Side-chain preferences at a modelled interface between a nanobody and aminopeptidase N

The target was an alphaproteobacterial aminopeptidase N sequence, possibly a single domain: MIGSFANGNPTGFNRKDGAGYELLADCALRIDKFNPNMAARLLGAFESWRILEPGRQARAKASLEGLANAELSNDSYEIVSKTLGDE

The binder was a nanobody, which began as: EVQLAESGGGLVEPGGSLRLSCAASGRTISRYIMGWGRQAPGKQRELVATIRHRDRTDYVDSVKGRFTISRDNAKNTVYLQMNSLKPEDTAVYYCNAELILYDGRTSESWGQGTQVTVSS

Computed backbone of the complex, before any changes:
């Protein structure tokens, strides 16, 4: 349900941090089964995550890491993996 | 749907080493968060080591520096190398697999366990 507080972010839809990365990741995951091209476009929103301010950066990174261990198409997985990169 | 089968447990002296294996079948494990948990008699099961995307690992403090989790995706197998074993490491060790499903739910599987006993 929108507004979940369980993941260390009080609400993904609150917009305090202005991003909603948890919602975006959930949408991308759900859409990927039926429309991988649309999922790939949604995942594009994460490409600049490393330049975000620290709070949004941490949330975006956590969302990408969750997706990296999710049931994704090969194309979407490769996007997530490349976006995370090696550290 | 992923099935997990542990092996490699046994009796070992304090200070000894043991290598556990977890053979996975039904699904390939490359995208799973794989892990090892343990349960000593009368205690809650605790996850002690995990390995995730790009083989990033995490350990509880009580086993850091002594235990090493690894995996071989070609063999669909996860390992736990346990060195410098102590009597308090005595437990049934369980392999764990987690995957986030397309609907956001987490699929979690545990194996049947393998006994590790550390005693003189």
């Amino acid at each position: 349900m929108i507004g979940s507080f369980a993941n260390g972010n009080p609400t993904g839809f609150n917009r305090k941090d202005g991003a909603g990365y948890e919602l975006l990741a959930d949408c991308a995951l759900r859409i990927d089964k039926f429309n991988p091209n649309m999922a790939a476009r949604l995942l594009g929103a994460f490409e600049s995550w490393r330049i975000l301010e620290p709070g949004r950066q941490a949330r975006a990174k956590a969302s990408l890491e969750g997706l990296a261990n999710a049931e994704l198409s090969n194309d979407s997985y490769e996007i997530v993996s490349k976006t995370l990169g090696d550290e | 749907e992923v099935q997990l089968a542990e092996s490699g447990g046994g009796l070992v002296e304090p200070g000894g080493s043991l290598r556990l294996s977890c053979a996975a079948s039904g699904r390939t494990i490359s995208r799973y968060i794989m892990g090892w948990g343990r349960q000593a008699p009368g205690k809650q099961r605790e996850l002690v080591a995990t390995i995730r995307h790009r083989d990033r690992t995490d350990y509880v403090d009580s086993v850091k520096g002594r235990f090493t989790i690894s995996r071989d995706n070609a063999k669909n197998t996860v390992y736990l190398q346990m060195n410098s074993l102590k009597p308090e490491d005595t437990a049934v060790y369980y392999c764990n697999a987690e995957l986030i499903l397309y609907d956001g739910r987490t699929s979690e599987s545990w194996g049947q366990g393998t006994q590790v006993t550390v005693s003189s």

The site comprised target helices around Leu29 to Lys33 and Glu65 to Leu84, the Ala70 to Ser73 loop, and the tail around Asp86. The binder's CDR3 paired its backbone with target Asn69 and Glu71, CDR1 reached Asn74 and Tyr77, and CDR2 formed salt bridges with Glu65 and Asp86. Numbering is sequential along each chain and follows no antibody scheme. All structures and outcomes were computed, and none was measured.

The first step combined Arg56Lys and Tyr102His. Binder Arg56 had bonded to target Glu65 and the Gly85 backbone, while Tyr102 lay against target Lys33 and Glu71. The double mutant looked like an improvement in the predictions and became the parent sequence for further mutation. Lys56 only grazed Glu65, but His102 added contact with target Leu29 and side-chain hydrogen bonds to Asp32 and Glu71. A compact, polar ring may suit these acidic neighbours, although neither mutation was tested alone.

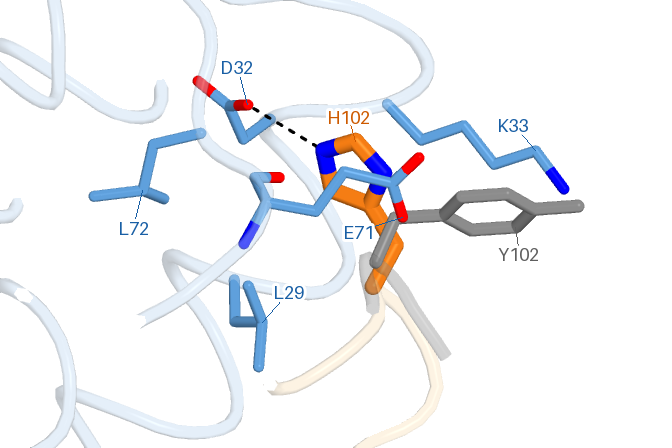
Tyr102His beside target Asp32, Lys33 and Glu71, with the old side chain gray, the new one orange and target residues blue. Throughout, dashed lines are the polar contacts of just the one model drawn; the discussion ignores those that don't recur across predictions.

Arg52Asp and Gly104Met next replaced residues that only brushed target Asn69 and Leu29, respectively. The predicted interaction was severely undermined, and the binder could not be placed reliably. Charge reversal or lost loop flexibility could have been responsible.

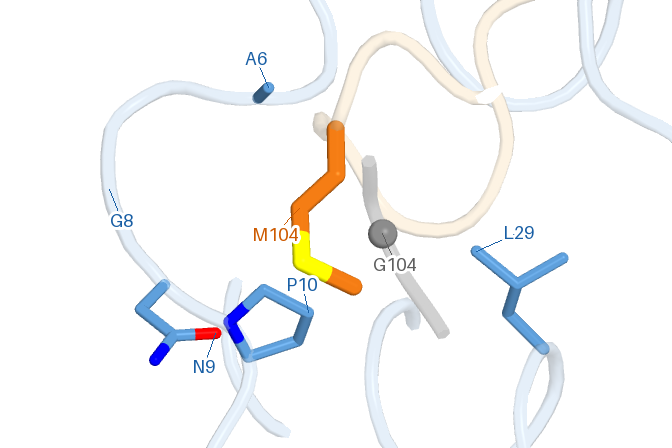
Gly104Met near target Ala6 and Leu29, overlaid on the parent pose.

Arg52Phe alone then replaced the arginine at the edge of target Asn69. Predicted affinity declined sharply, and no dependable pose emerged. Arg52 therefore seemed to matter in a way its sparse contact did not explain.

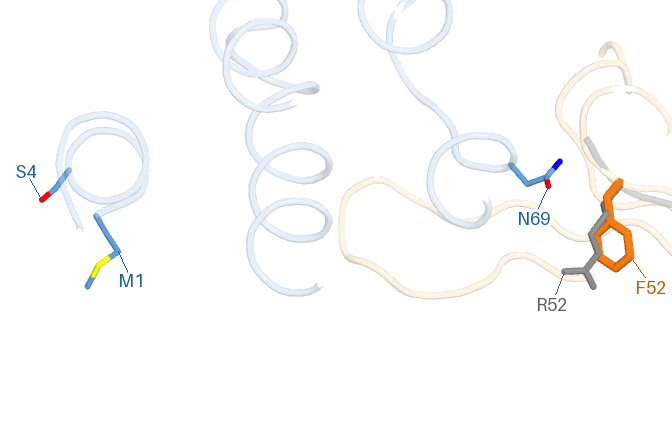
Arg52Phe with target Met1, Ser4 and Asn69.

Arg31Lys was paired with another mutation at that position, Arg52Pro. Binder Arg31 had hydrogen-bonded to target Asn69, Leu72 and Asn74 and rested against Tyr77. The computed verdict was greatly reduced binding, with no credible complex. Lysine keeps the charge but lacks arginine's broad hydrogen-bonding group, though losing Arg52 might have sufficed.

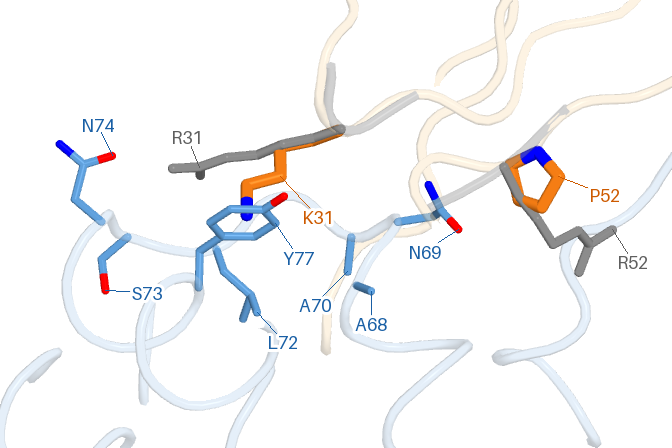
Arg31Lys and Arg52Pro near target Asn69, Asn74 and Tyr77, overlaid on the parent pose.

Leu101Ile and His102Tyr altered a leucine lightly touching target Leu29 and Glu71 and the histidine bonded to Asp32 and Glu71. Together they compromised predicted affinity. Ile101 packed against Glu71, but Tyr102 moved to target Arg30. New contacts elsewhere, including a salt bridge from binder Asp103 to Arg30, apparently could not replace the histidine's network.

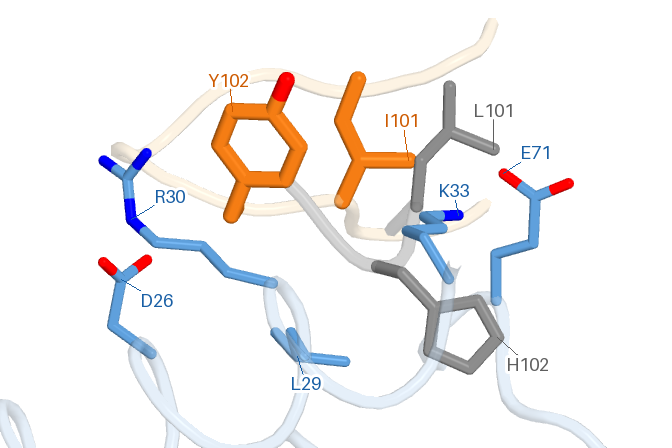
Leu101Ile and His102Tyr near target Arg30 and Glu71, with the parent overlaid on the new pose.

Ile100Phe enlarged a residue that lay on target Ala70 and paired its backbone with Asn69 and Glu71. As a result, affinity was lost in the model. The same contacts persisted and offered no explanation, though the rigid ring may have fitted less comfortably.

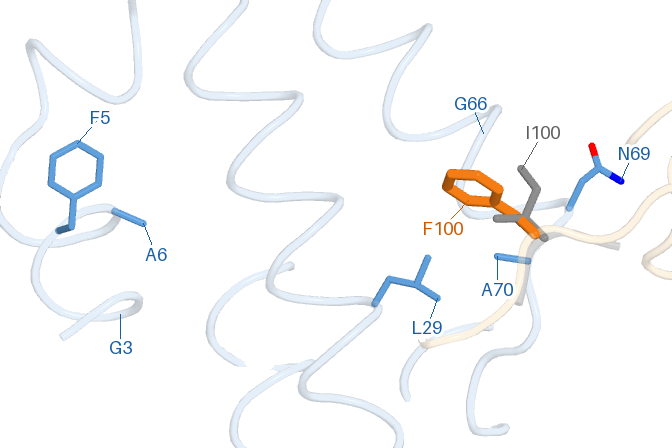
Ile100Phe with target Leu29, Asn69 and Ala70.

Arg31Ser shortened the side chain that reached target Leu72, Asn74 and Tyr77. This mutant looked like a major setback in the predictions, with no trustworthy placement. Serine was probably too short to span those residues, and this single mutation implicated Arg31 directly.

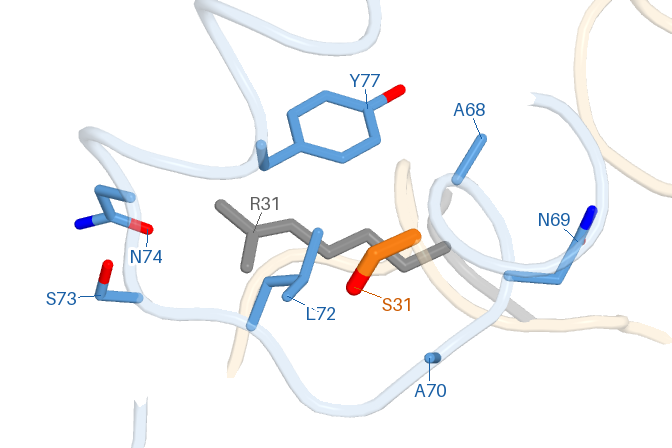
Arg31Ser with target Leu72, Asn74 and Tyr77.

Ile33Val trimmed one carbon from a residue resting on target Asn69. The modelled interaction was reinforced, and the variant became the parent sequence. Val33 kept the same contact, so the cause was unclear, but a smaller branched side chain may have let neighbouring loops settle better.

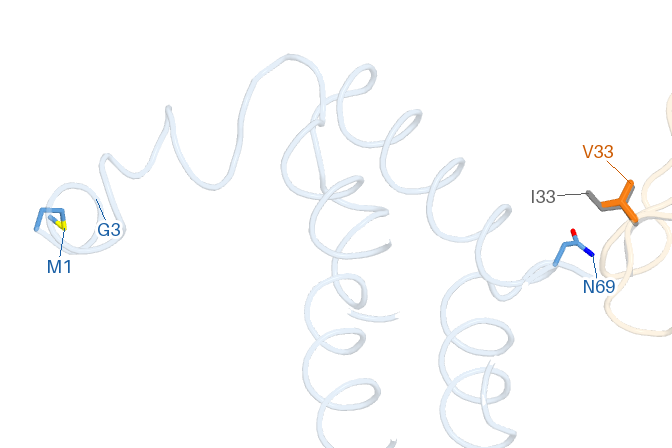
Ile33Val with target Met1, Gly3 and Asn69.

Leu101Gly and His102Tyr removed a side chain now packed against target Glu71 and replaced the histidine bonded to Asp32 and Glu71. Computed affinity fell steeply, leaving the pose uncertain. Glycine may have loosened CDR3, compounding the loss of histidine.

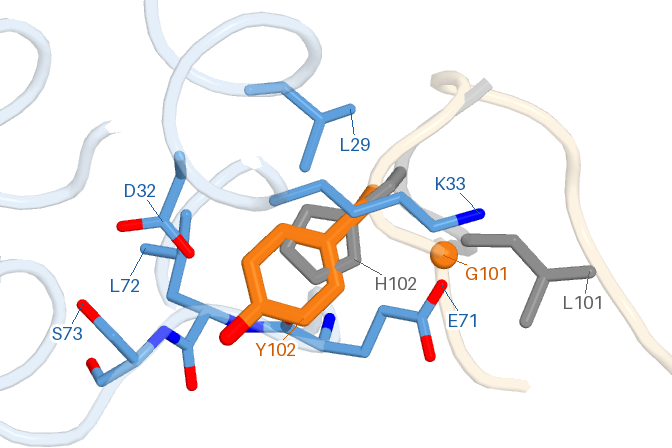
Leu101Gly and His102Tyr near target Asp32 and Glu71, overlaid on the parent pose.

Leu101Asn put a polar residue in place of that same leucine on target Glu71. The verdict was reduced binding in the model. Asn101 only skimmed the target, and binder His102 lost hydrogen bonds to Glu71, suggesting that leucine helped position its neighbour.

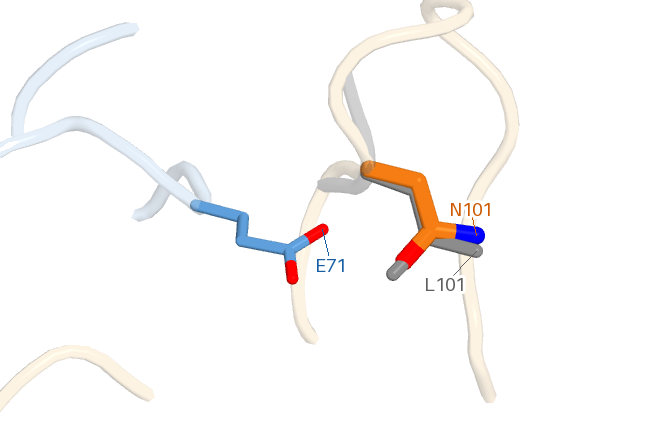
Leu101Asn beside target Glu71.

Leu99Phe introduced a ring where leucine covered target Ala70 and Glu71. The mutation compromised expected affinity. Phe99 kept both contacts and added target Asn69, so the contacts did not account for the decline.

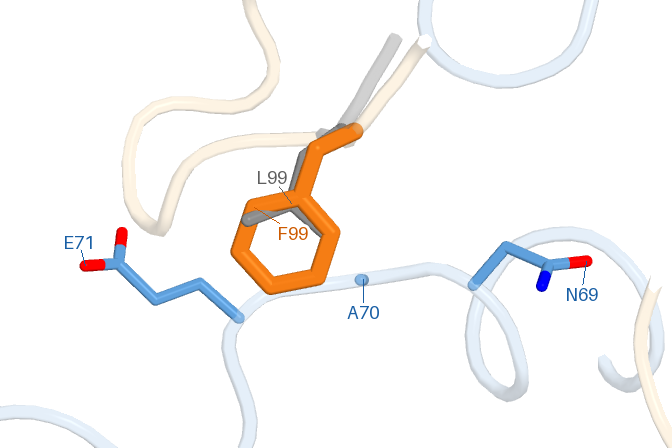
Leu99Phe with target Asn69, Ala70 and Glu71.

The next step combined His53Trp and Ile100Leu. Binder His53 had touched target Ala68, Tyr77 and Ser81, with a hydrogen bond to Tyr77, while Ile100 lay against target Gly66 and Ala70. Predicted affinity was gained, and both mutations entered the parent sequence. Trp53 kept the histidine's contacts and reached target Leu84, and its backbone and that of binder Tyr32 bonded to target Asn69. Leu100 retained its backbone pairing while exchanging Gly66 for target Leu29. The larger indole plausibly covered the helical surface better, but the two contributions were not separated.

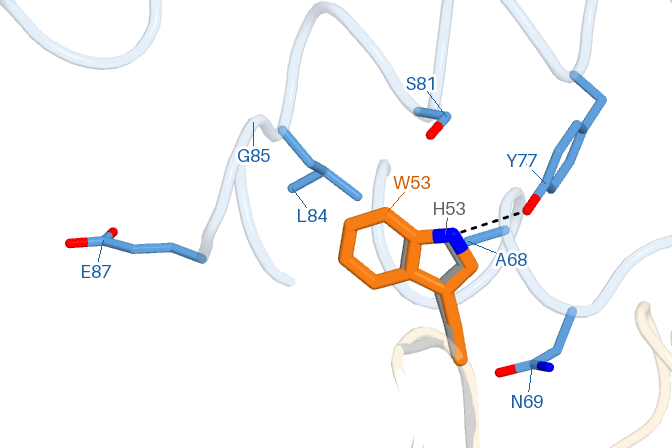
His53Trp with target Ala68, Tyr77, Ser81 and Leu84.

Val33Leu and His102Tyr changed the valine on target Asn69 and the histidine between Asp32 and Glu71. In the model, this mutant looked like a step backward. Leu33 still met Asn69, but Tyr102 lacked the side-chain bonds to Glu71, and binder Trp53 lost target Tyr77 and Ser81. Either larger residue might have disturbed the fit.

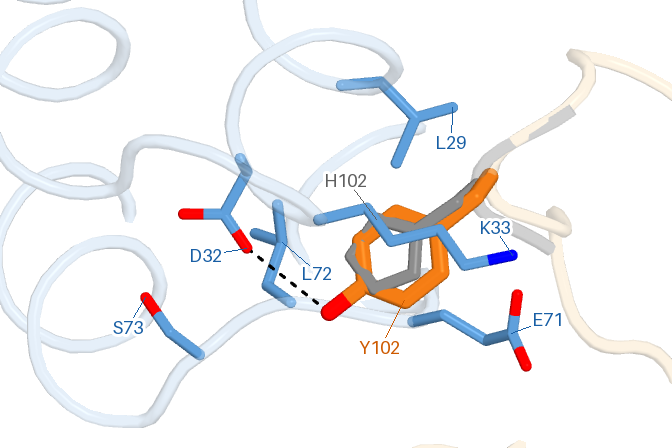
His102Tyr with target Asp32, Lys33, Glu71 and Leu72.

Val33Gly and Gly104Ser removed the side chain on target Asn69 and added one where glycine grazed Leu29 and Arg30. The predicted interaction was badly undermined, and no reliable pose remained. Lost packing or a constrained CDR3 turn could each have contributed.

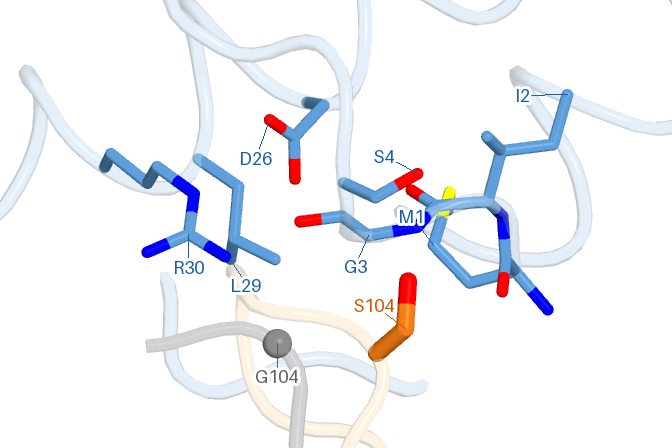
Gly104Ser near target Asp26, Leu29 and Arg30, overlaid on the parent pose.

Trp53Arg replaced the indole lying across target Ala68, Tyr77, Ser81 and Leu84. Modelled affinity declined. The binder shifted, and Arg53 bonded to target Leu72, Asn74 and Tyr77, while binder Arg31 lost its hold on Asn69, Asn74 and Tyr77. The two arginines appeared to compete for one patch.

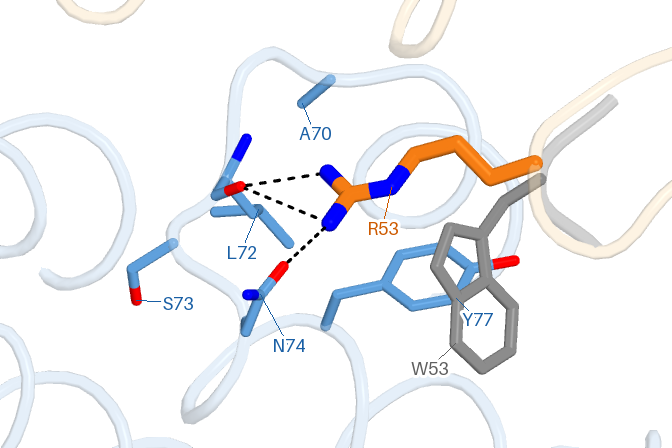
Trp53Arg near target Leu72, Asn74 and Tyr77, with the parent overlaid on the new pose.

Tyr32Trp and Leu101Val changed a tyrosine whose backbone bonded to target Asn69 and the leucine on Glu71. The computed verdict was weaker binding. Both new residues made only glancing contact, suggesting a poorer fit, although neither could be blamed alone.

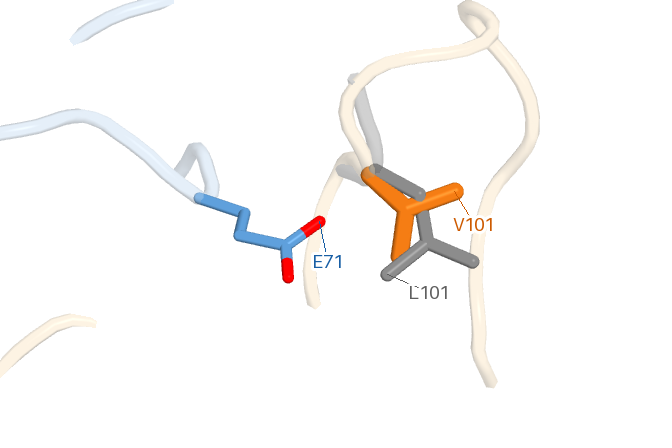
Leu101Val beside target Glu71.

Asp103Trp replaced an aspartate whose backbone bonded to target Arg30. The mutation severely compromised predicted affinity, and the model found no convincing arrangement. A small acidic residue probably suited this turn beside a positive charge better than a bulky ring did.

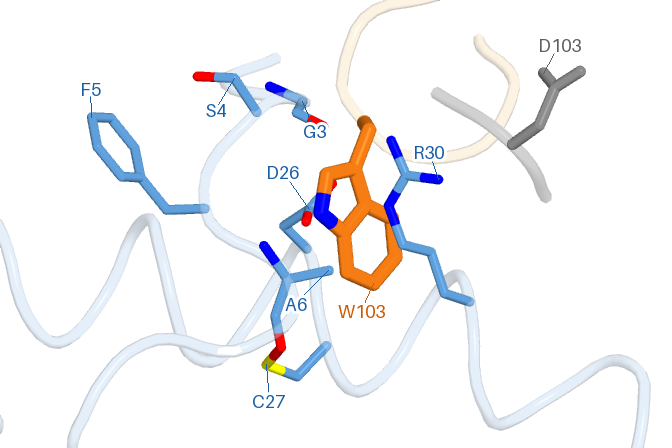
Asp103Trp near target Asp26 and Arg30, overlaid on the parent pose.

Arg31Ile and Leu100Val replaced the arginine spanning target Leu72, Asn74 and Tyr77 and shortened the leucine on Leu29 and Ala70. Much of the predicted affinity was lost, along with any well-defined pose. Isoleucine's side chain cannot form hydrogen bonds, a likely cause, though valine may have contributed.

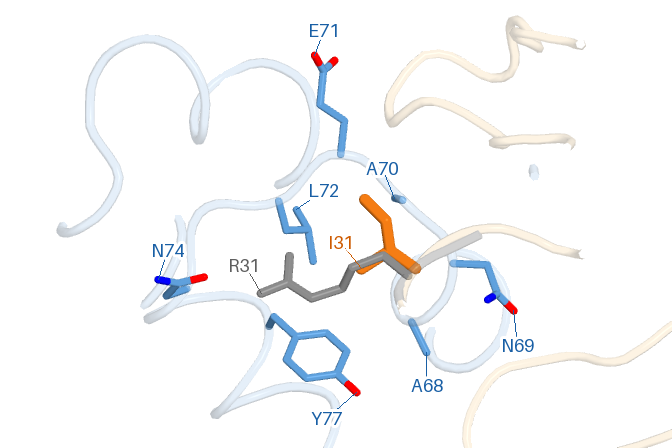
Arg31Ile near target Leu72, Asn74 and Tyr77, overlaid on the parent pose.

The best design carried Ile33Val, His53Trp, Arg56Lys, Ile100Leu and Tyr102His. It was predicted to be far better than the starting nanobody, with moderate confidence in its interface. Its sequence was: EVQLAESGGGLVEPGGSLRLSCAASGRTISRYVMGWGRQAPGKQRELVATIRWRDKTDYVDSVKGRFTISRDNAKNTVYLQMNSLKPEDTAVYYCNAELLLHDGRTSESWGQGTQVTVSS

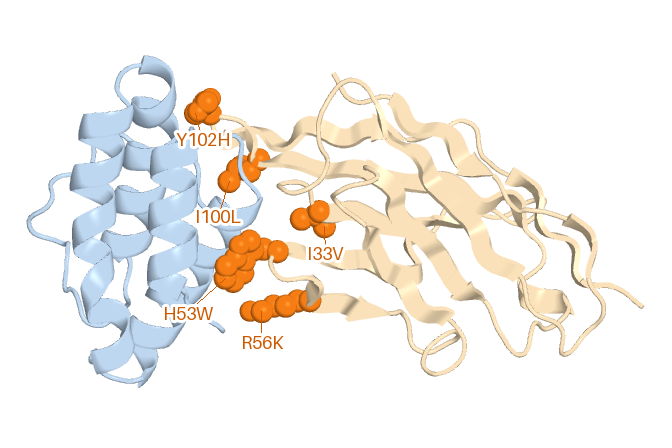
The final complex, with the target pale blue, the binder pale orange and the mutated side chains as orange spheres.

Overall, the predictions favoured a binder that paired its CDR3 backbone with target Asn69 and Glu71 and held the surface on either side. On one side, they favoured binder Arg31 against target Leu72, Asn74 and Tyr77, a compact valine at position 33, and a broad aromatic residue at 53, with Arg54 and Lys56 supplying positive charges for target Asp86 and Glu65. On the other, they favoured leucines at binder positions 99 to 101 and a histidine at 102 bridging target Asp32 and Glu71. The gains from Trp53, Lys56, Leu100 and His102 were seen only in paired mutations. The predictions argued against replacing binder Arg31 or Arg52, despite the latter's scant contact, and against phenylalanine at 99 or 100, arginine at 53, a small or polar residue at 101 and tryptophan at 103. Less conclusively, they also favoured retaining Tyr32 and Gly104.